# Minibinder mutants against a Micrococcaceae WXG100 protein

The starting design was an 89-residue, three-helix minibinder that lay with its second helix along the target, a WXG100 family type VII secretion target protein from Micrococcaceae.

Target sequence: MGNDVTEGIWGSAQRTGGELQQLTGRIAGCEGRVEQVLAGIRDTQLLTWESPAGRAYRDALSVQAAALRSAVRWLEDARQAVGRRAGEQVPLLPTGSGWPG

Starting design: DDDDDDDDDLLEMISIFAAAPSDADKSEPFKNWLTIVEARIEALTLVIEAYRLLDRSDDSSDFDSTLEGFESQLKRAKKRRKVLRKALR

Predicted starting complex, target first:
């Protein structure tokens, strides 16, 4: 029974800060991967396919790429929201200028 | 809001490619589509996870309609992935 209150407080604070930092990093990684996918698709779209099927494919790919670019905007919005919340919800100061004690 | 616009477009494209005889490997166009859809699924999953976490951290902000919108889009994206994976078999 002893120490459970103190250990619970430390565990909760570490878990909250860790979740926010992990999520921000995962979002940034996903943005990078999505941009790589978009770059690869652009390279594919430069290839000429001289048929009605090829033109239909390129048109559809452009629509799908636009939908994926919307997802990049959503990821950025989410990252900003998480970052704002981390600044409000981090009682353990992330700045190194604080007292190390 | 029971529309299948995304599914209809995808099924039409699969039909166009299936009807075009070719010696070329037709899997590459569908692989590119699948790659885009899988990236979109990953992004939506993270966005939903982010807003669920923000909701859980006891902010007075209301994310319910935002989450419902993203969850609906994720469901549709997973349906497209299923259709594309079937087309690649």
């Amino acid at each position: 029974m002893g120490n459970d209150v103190t250990e619970g407080i430390w565990g909760s604070a570490q878990r909250t800060g860790g979740e926010l930092q992990q999520l921000t990093g995962r979002i940034a990684g996903c943005e990078g991967r999505v941009e790589q996918v978009l770059a690869g698709i652009r390279d594919t779209q430069l290839l000429t396919w001289e048929s009605p099927a090829g033109r239909a494919y390129r048109d559809a790919l452009s629509v799908q790429a636009a939908a994926l670019r919307s997802a990049v905007r959503w990821l950025e919005d989410a990252r900003q929201a998480v970052g704002r919340r981390a600044g409000e919800q981090v009682p353990l100061l992330p700045t190194g200028s604080g007292w190390p004690g | 809001d029971d529309d299948d616009d995304d599914d209809d477009d995808l099924l039409e494209m699969i039909s166009i490619f299936a009807a075009a005889p070719s010696d070329a490997d037709k899997s590459e166009p569908f692989k590119n589509w699948l790659t885009i859809v899988e990236a979109r699924i990953e992004a939506l999953t993270l966005v939903i996870e982010a807003y669920r976490l923000l909701d859980r951290s006891d902010d007075s902000s209301d994310f319910d309609s935002t989450l419902e919108g993203f969850e609906s889009q994720l469901k549709r994206a997973k349906k497209r992935r299923k259709v594309l994976r079937k087309a690649l078999r």

The binder's second helix ran from the target's Trp49 and Tyr57, past Leu68 and Leu75, to Arg85, forming salt bridges with target Arg33 and Arg26 along the way. The first helix covered target Ala53, Ala56 and Ala60, and the third leaned against target Trp74.

All structures and outcomes here were computed and would need confirming by experiment. Each mutant was made from the best design so far, called the parent, and mutations always refer to the binder.

## Mutant 1

Glutamate 49 to aspartate and arginine 56 to lysine together seemed inconsequential for predicted binding. The shorter Asp49 kept the salt bridge to target Arg26 but lost contact with target Leu23. Neither residue at position 56 engaged the target steadily.

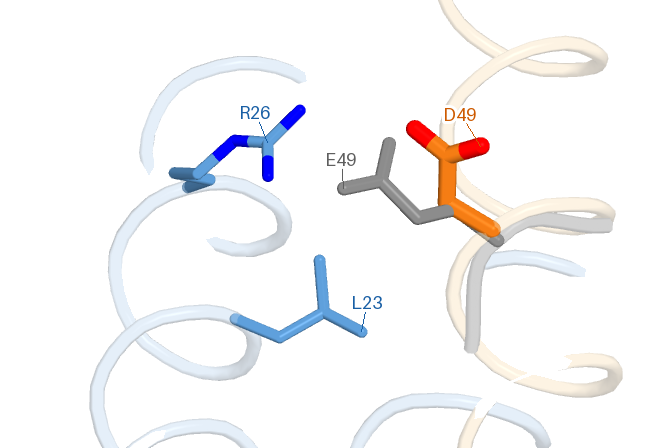
Glutamate 49 to aspartate beside target Leu23 and Arg26, with the old side chain gray, the new one orange and target residues blue. Only one of the repeated predictions is pictured each time, with dashes for its possible hydrogen bonds; the text counts only contacts that most of the models share.

## Mutant 2

Carrying glutamate 49 to alanine and leucine 54 to phenylalanine, the binder was predicted to be no different from the parent. Ala49 gave up the salt bridge to target Arg26, suggesting that it was dispensable. Phe54 covered target Ala81, Val82 and Arg85 as leucine had, without the backbone hydrogen bond to Arg85.

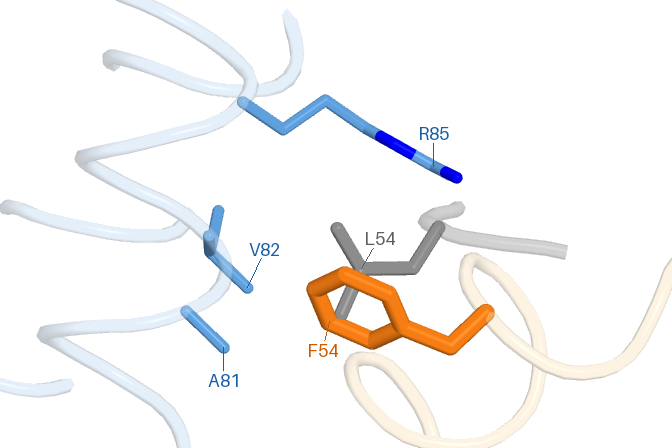
Leucine 54 to phenylalanine, with target Ala81, Val82 and Arg85.

## Mutant 3

Under leucine 44 to tyrosine and glutamate 49 to histidine, modelled binding was preserved. Tyr44 left target Trp74 and only grazed target Ala67 and Ala71. His49 rested against target Leu23, again with no salt bridge to Arg26.

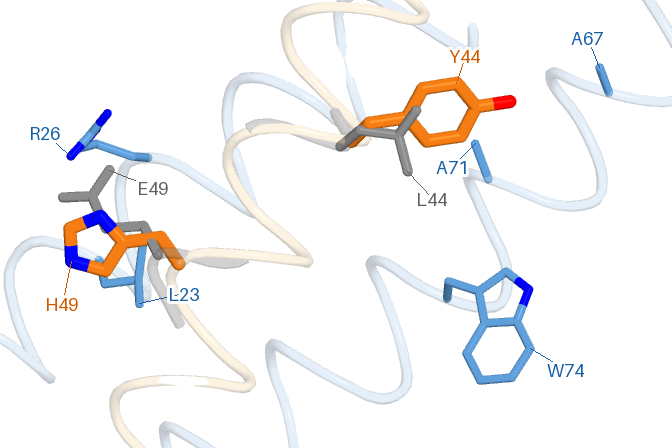
Leucine 44 to tyrosine and glutamate 49 to histidine, with target Leu23, Arg26, Ala67, Ala71 and Trp74.

## Mutant 4

For leucine 54 to alanine with phenylalanine 70 to tyrosine, predicted binding strength was lower than the parent's, and the pair was dropped. Ala54 still met target Val82 and Arg85 but lost Ala81 and the backbone hydrogen bond. Tyr70 stayed against target Trp74. Binder Met13, Trp33 and Arg40 also shed contacts, and neither mutation could be singled out.

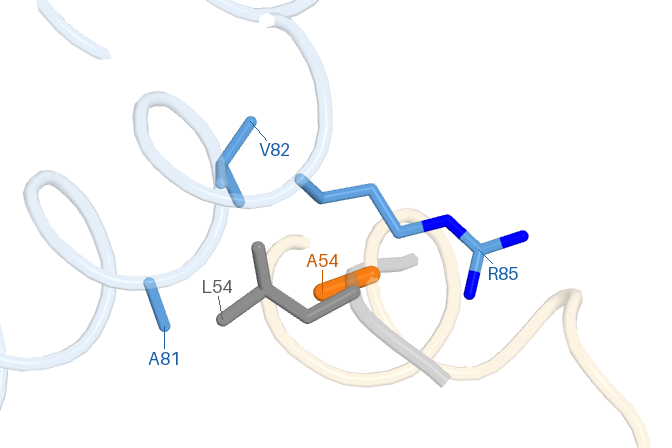
Leucine 54 to alanine, with target Ala81, Val82 and Arg85.

## Mutant 5

In the presence of leucine 54 to alanine and arginine 80 to tyrosine, computed binding appeared unaffected. Ala54 kept only its backbone hydrogen bond to target Arg85, and position 80 had no steady contact before or after. Mutant 4's decline may therefore have come from Tyr70 or from that particular combination.

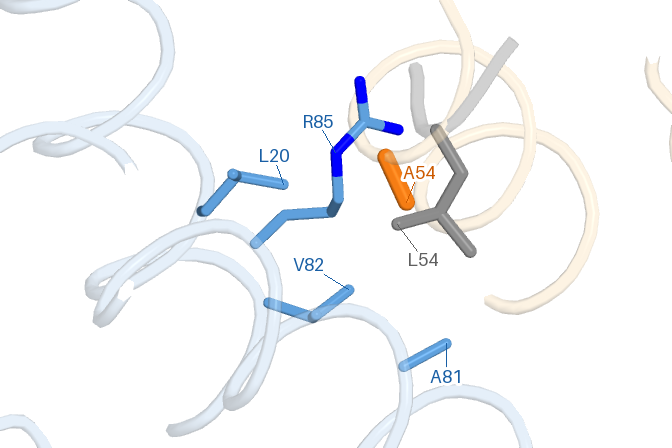
Leucine 54 to alanine, with target Leu20, Ala81, Val82 and Arg85.

## Mutant 6

Proline 29 to tyrosine with asparagine 32 to serine seemed to leave predicted binding unchanged. Tyr29 took over proline's contacts with target Trp49 and Tyr57, while Ser32 only brushed Tyr57. Binder Phe17 and Trp33 each lost touch with one of those rings, possibly offsetting any benefit.

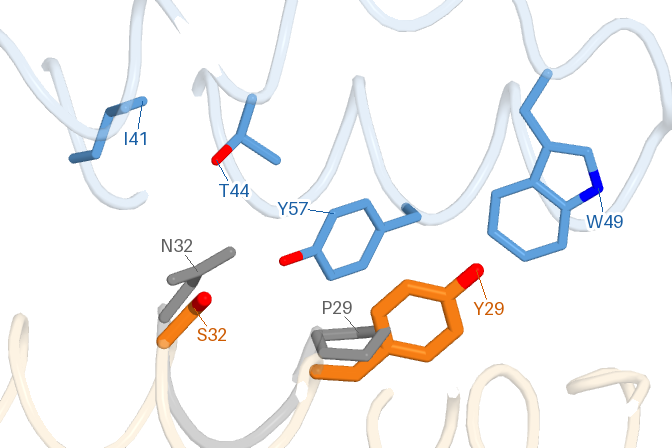
Proline 29 to tyrosine and asparagine 32 to serine, with target Ile41, Thr44, Trp49 and Tyr57.

## Mutant 7

Carrying phenylalanine 63 to asparagine and phenylalanine 70 to arginine, the mutant was expected to bind much like the parent. Loop position 63 stayed out of the interface. Arg70 lay against target Trp74 as phenylalanine had, plausibly because arginine also pairs well with aromatic rings.

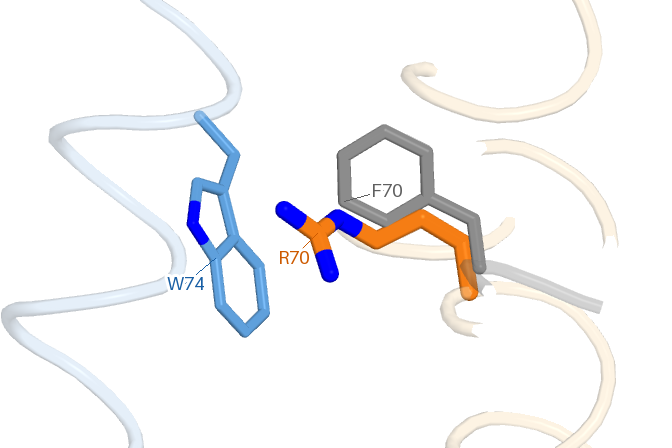
Phenylalanine 70 to arginine, with target Trp74.

## Mutant 8

Under phenylalanine 17 to tyrosine and leucine 44 to lysine, predicted binding held steady. Tyr17 kept target Trp49 but lost Tyr57. Lys44 retained the contact with target Trp74, probably through its hydrocarbon stem.

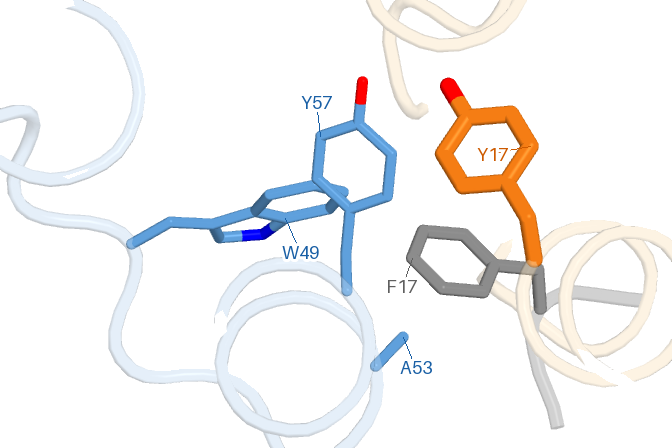
Phenylalanine 17 to tyrosine, with target Trp49, Ala53 and Tyr57.

## Mutant 9

For leucine 54 to aspartate with glutamine 73 to arginine, computed binding strength was level with the parent's. Asp54 exchanged leucine's packing and backbone hydrogen bond for a salt bridge with target Arg85, perhaps an even trade. Arg73 touched target Trp74 as glutamine had.

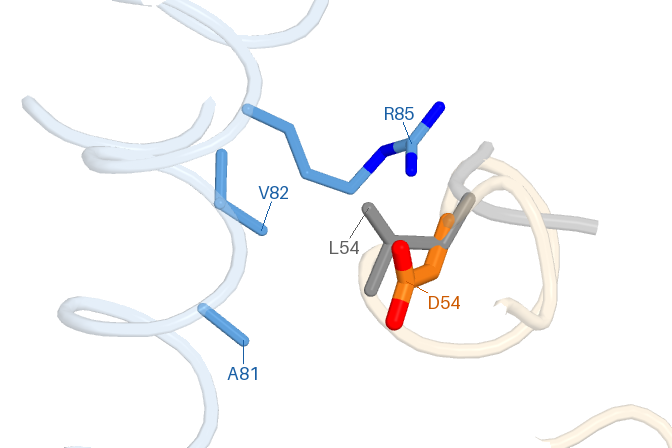
Leucine 54 to aspartate, with target Ala81, Val82 and Arg85.

## Mutant 10

With glutamate 28 to asparagine and threonine 35 to glutamine, modelled binding appeared unaffected. Position 28 had no steady partner either way. Gln35 made only glancing contact with target Val37, suggesting that threonine's closer fit mattered little.

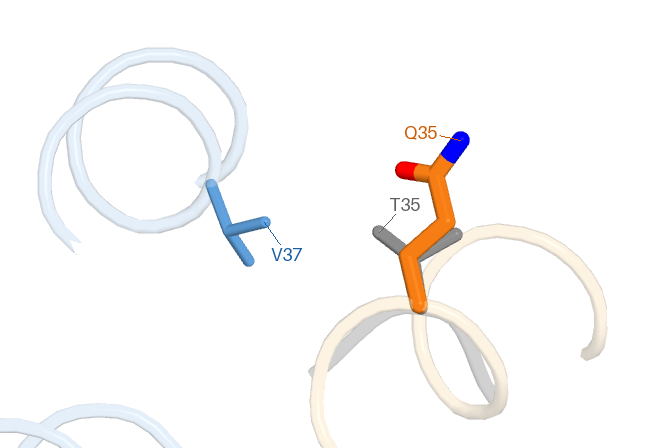
Threonine 35 to glutamine, with target Val37.

## Mutant 11

Leucine 53 to lysine and serine 57 to valine were together predicted to favor binding, and this mutant became the parent. Leu53 had lain against target Glu19 and Leu20. Lys53 formed a salt bridge with Glu19 while meeting Leu20 and Leu23, a plausible fit for a charged tip on a nonpolar stem.

Ser57 had hydrogen-bonded to target Arg85. Val57 made a backbone hydrogen bond there and added packing against Arg85 and target Thr16, while binder Leu54 lost its own bond to Arg85. Either mutation, or both, could have supplied the gain.

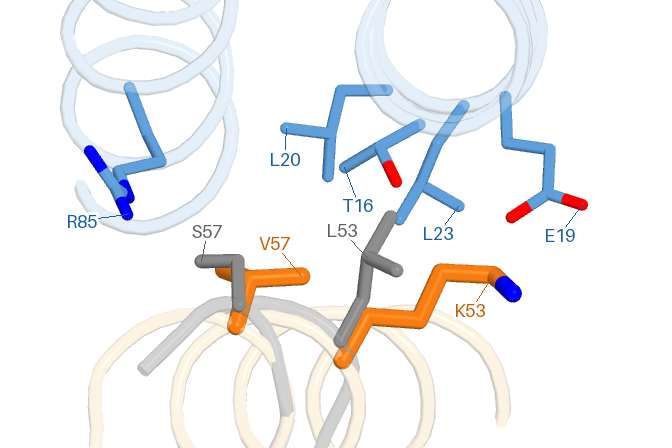
Leucine 53 to lysine and serine 57 to valine, with target Thr16, Glu19, Leu20, Leu23 and Arg85.

## Mutant 12

Carrying aspartate 6 to glutamine and proline 29 to tyrosine, the binder was predicted to match the parent. Position 6 remained outside the interface. Tyr29 added target Trp49 to its contact with Tyr57 but lost the backbone hydrogen bond that proline made to Tyr57 in this parent.

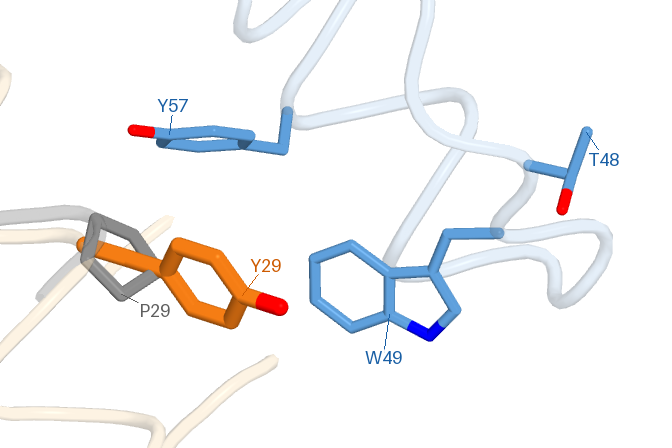
Proline 29 to tyrosine, with target Thr48, Trp49 and Tyr57.

## Mutant 13

Under alanine 39 to tryptophan and alanine 43 to tryptophan, predicted binding was impaired, and the parent was kept. The alanines had sat against target Val37, Leu68 and Leu75. Trp39 also reached target Cys30, Arg33, Val34 and Ala71, hydrogen-bonding to the Cys30 backbone, and Trp43 spread over Ala71, Trp74 and Leu75.

Meanwhile, binder Trp33, Thr35 and Leu44 lost contacts. Two large rings probably crowded the middle of the interface, so touching more residues did not mean a better fit.

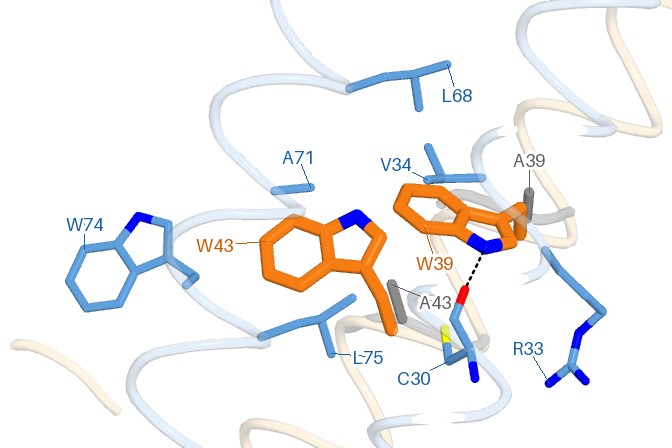
Alanines 39 and 43 to tryptophan, with target Cys30, Arg33, Val34, Leu68, Ala71, Trp74 and Leu75.

## Mutant 14

For glutamate 28 to tyrosine with proline 29 to alanine, expected binding strength was similar to the parent's. Tyr28 found no steady partner. Ala29 reproduced proline's packing and backbone hydrogen bond with target Tyr57, so the proline ring seemed unnecessary.

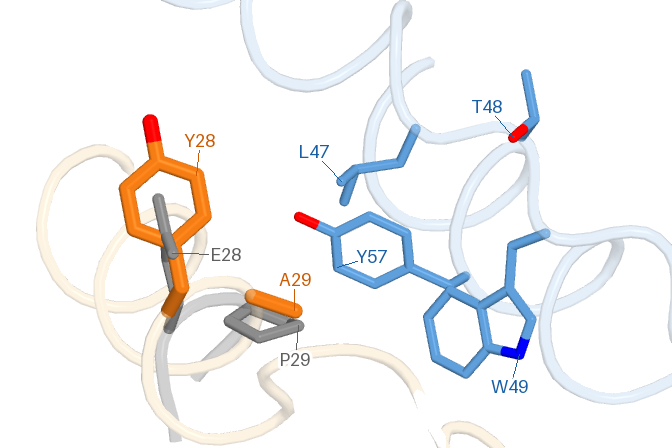
Glutamate 28 to tyrosine and proline 29 to alanine, with target Leu47, Thr48, Trp49 and Tyr57.

## Mutant 15

In the presence of methionine 13 to alanine and asparagine 32 to tyrosine, computed binding appeared unchanged. Ala13 lost methionine's contacts with target Ala56 and Tyr57. Where asparagine had scarcely reached the target, Tyr32 nestled against its Gly40, Ile41, Thr44 and Leu61 and made hydrogen bonds to its backbone. The gain and loss may have cancelled.

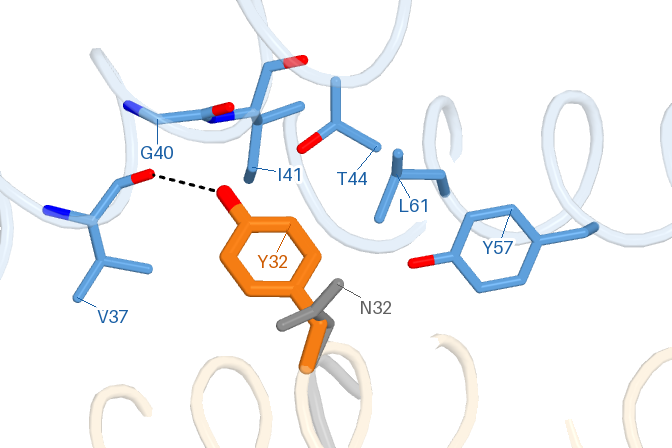
Asparagine 32 to tyrosine, with target Val37, Gly40, Ile41, Thr44, Tyr57 and Leu61.

## Mutant 16

Proline 29 to tyrosine with lysine 53 to glutamate seemed neutral for predicted binding. Tyr29 again added contact with target Trp49. Glu53 kept target Leu23 but lost Leu20 and the salt bridge to Glu19. Binder Arg56 paired with Glu19 instead, which may have cushioned the charge reversal.

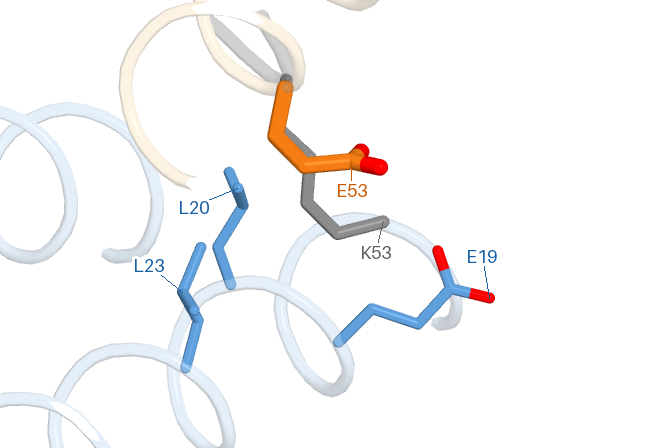
Lysine 53 to glutamate, with target Glu19, Leu20 and Leu23.

## Mutant 17

Carrying tryptophan 33 to methionine and isoleucine 36 to threonine, the mutant was predicted to bind more strongly than the parent, and replaced it. Met33 kept tryptophan's contacts with target Tyr57, Ala60 and Gln64 and added Leu61, which Ile36 had touched. Thr36 retained target Ile41, gained Val37 and hydrogen-bonded to Gln64, as did binder Arg80.

A flexible chain beside a small polar residue may have suited this partly polar patch better, though neither mutation was tested alone.

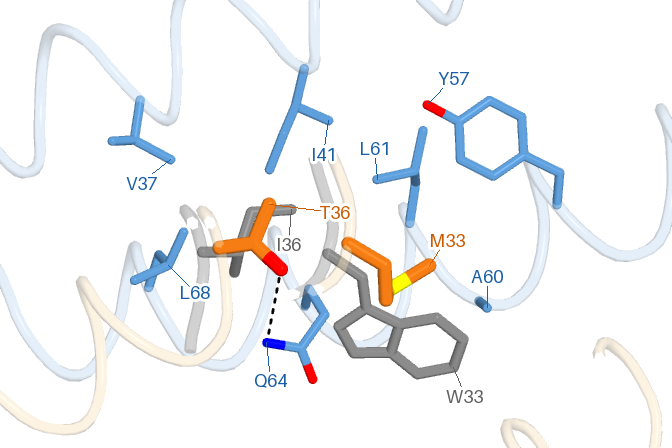
Tryptophan 33 to methionine and isoleucine 36 to threonine, with target Val37, Ile41, Tyr57, Ala60, Leu61, Gln64 and Leu68.

## The best design

Mutant 17 was the best overall, carrying Met33, Thr36, Lys53 and Val57. Its predicted binding was far better than the starting design's, and its interface was modelled with confidence.

Final design: DDDDDDDDDLLEMISIFAAAPSDADKSEPFKNMLTTVEARIEALTLVIEAYRKLDRVDDSSDFDSTLEGFESQLKRAKKRRKVLRKALR

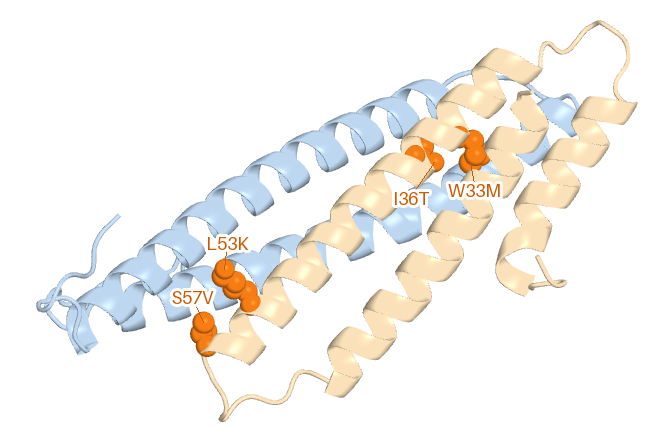
The final complex, with the target pale blue, the binder pale orange and side chains that differ from the start as orange spheres.

## What the predictions favor

The predictions favored an interface carried by the binder's second helix, with compact side chains in its middle. Methionine 33 with threonine 36 suited the patch around target Leu61 and Gln64. Alanines 39 and 43 suited the surface by target Val37 and Leu75, where paired tryptophans are best avoided. At the helix's end, lysine 53 with valine 57 suited target Glu19, Thr16 and Arg85, although position 53 did not strictly need a positive charge.

Binder Phe17 covered target Trp49 and Tyr57, while Glu42 paired with target Arg33, and Leu46 and Val47 supplied nonpolar packing. These last three were never varied, so their importance was only inferred. Binder positions 29, 44, 49 and 54 accepted varied chemistry without predicted gain, but alanine 54 with tyrosine 70 was disfavored. Overall, the models preferred a close fit with well-placed polar partners to added bulk.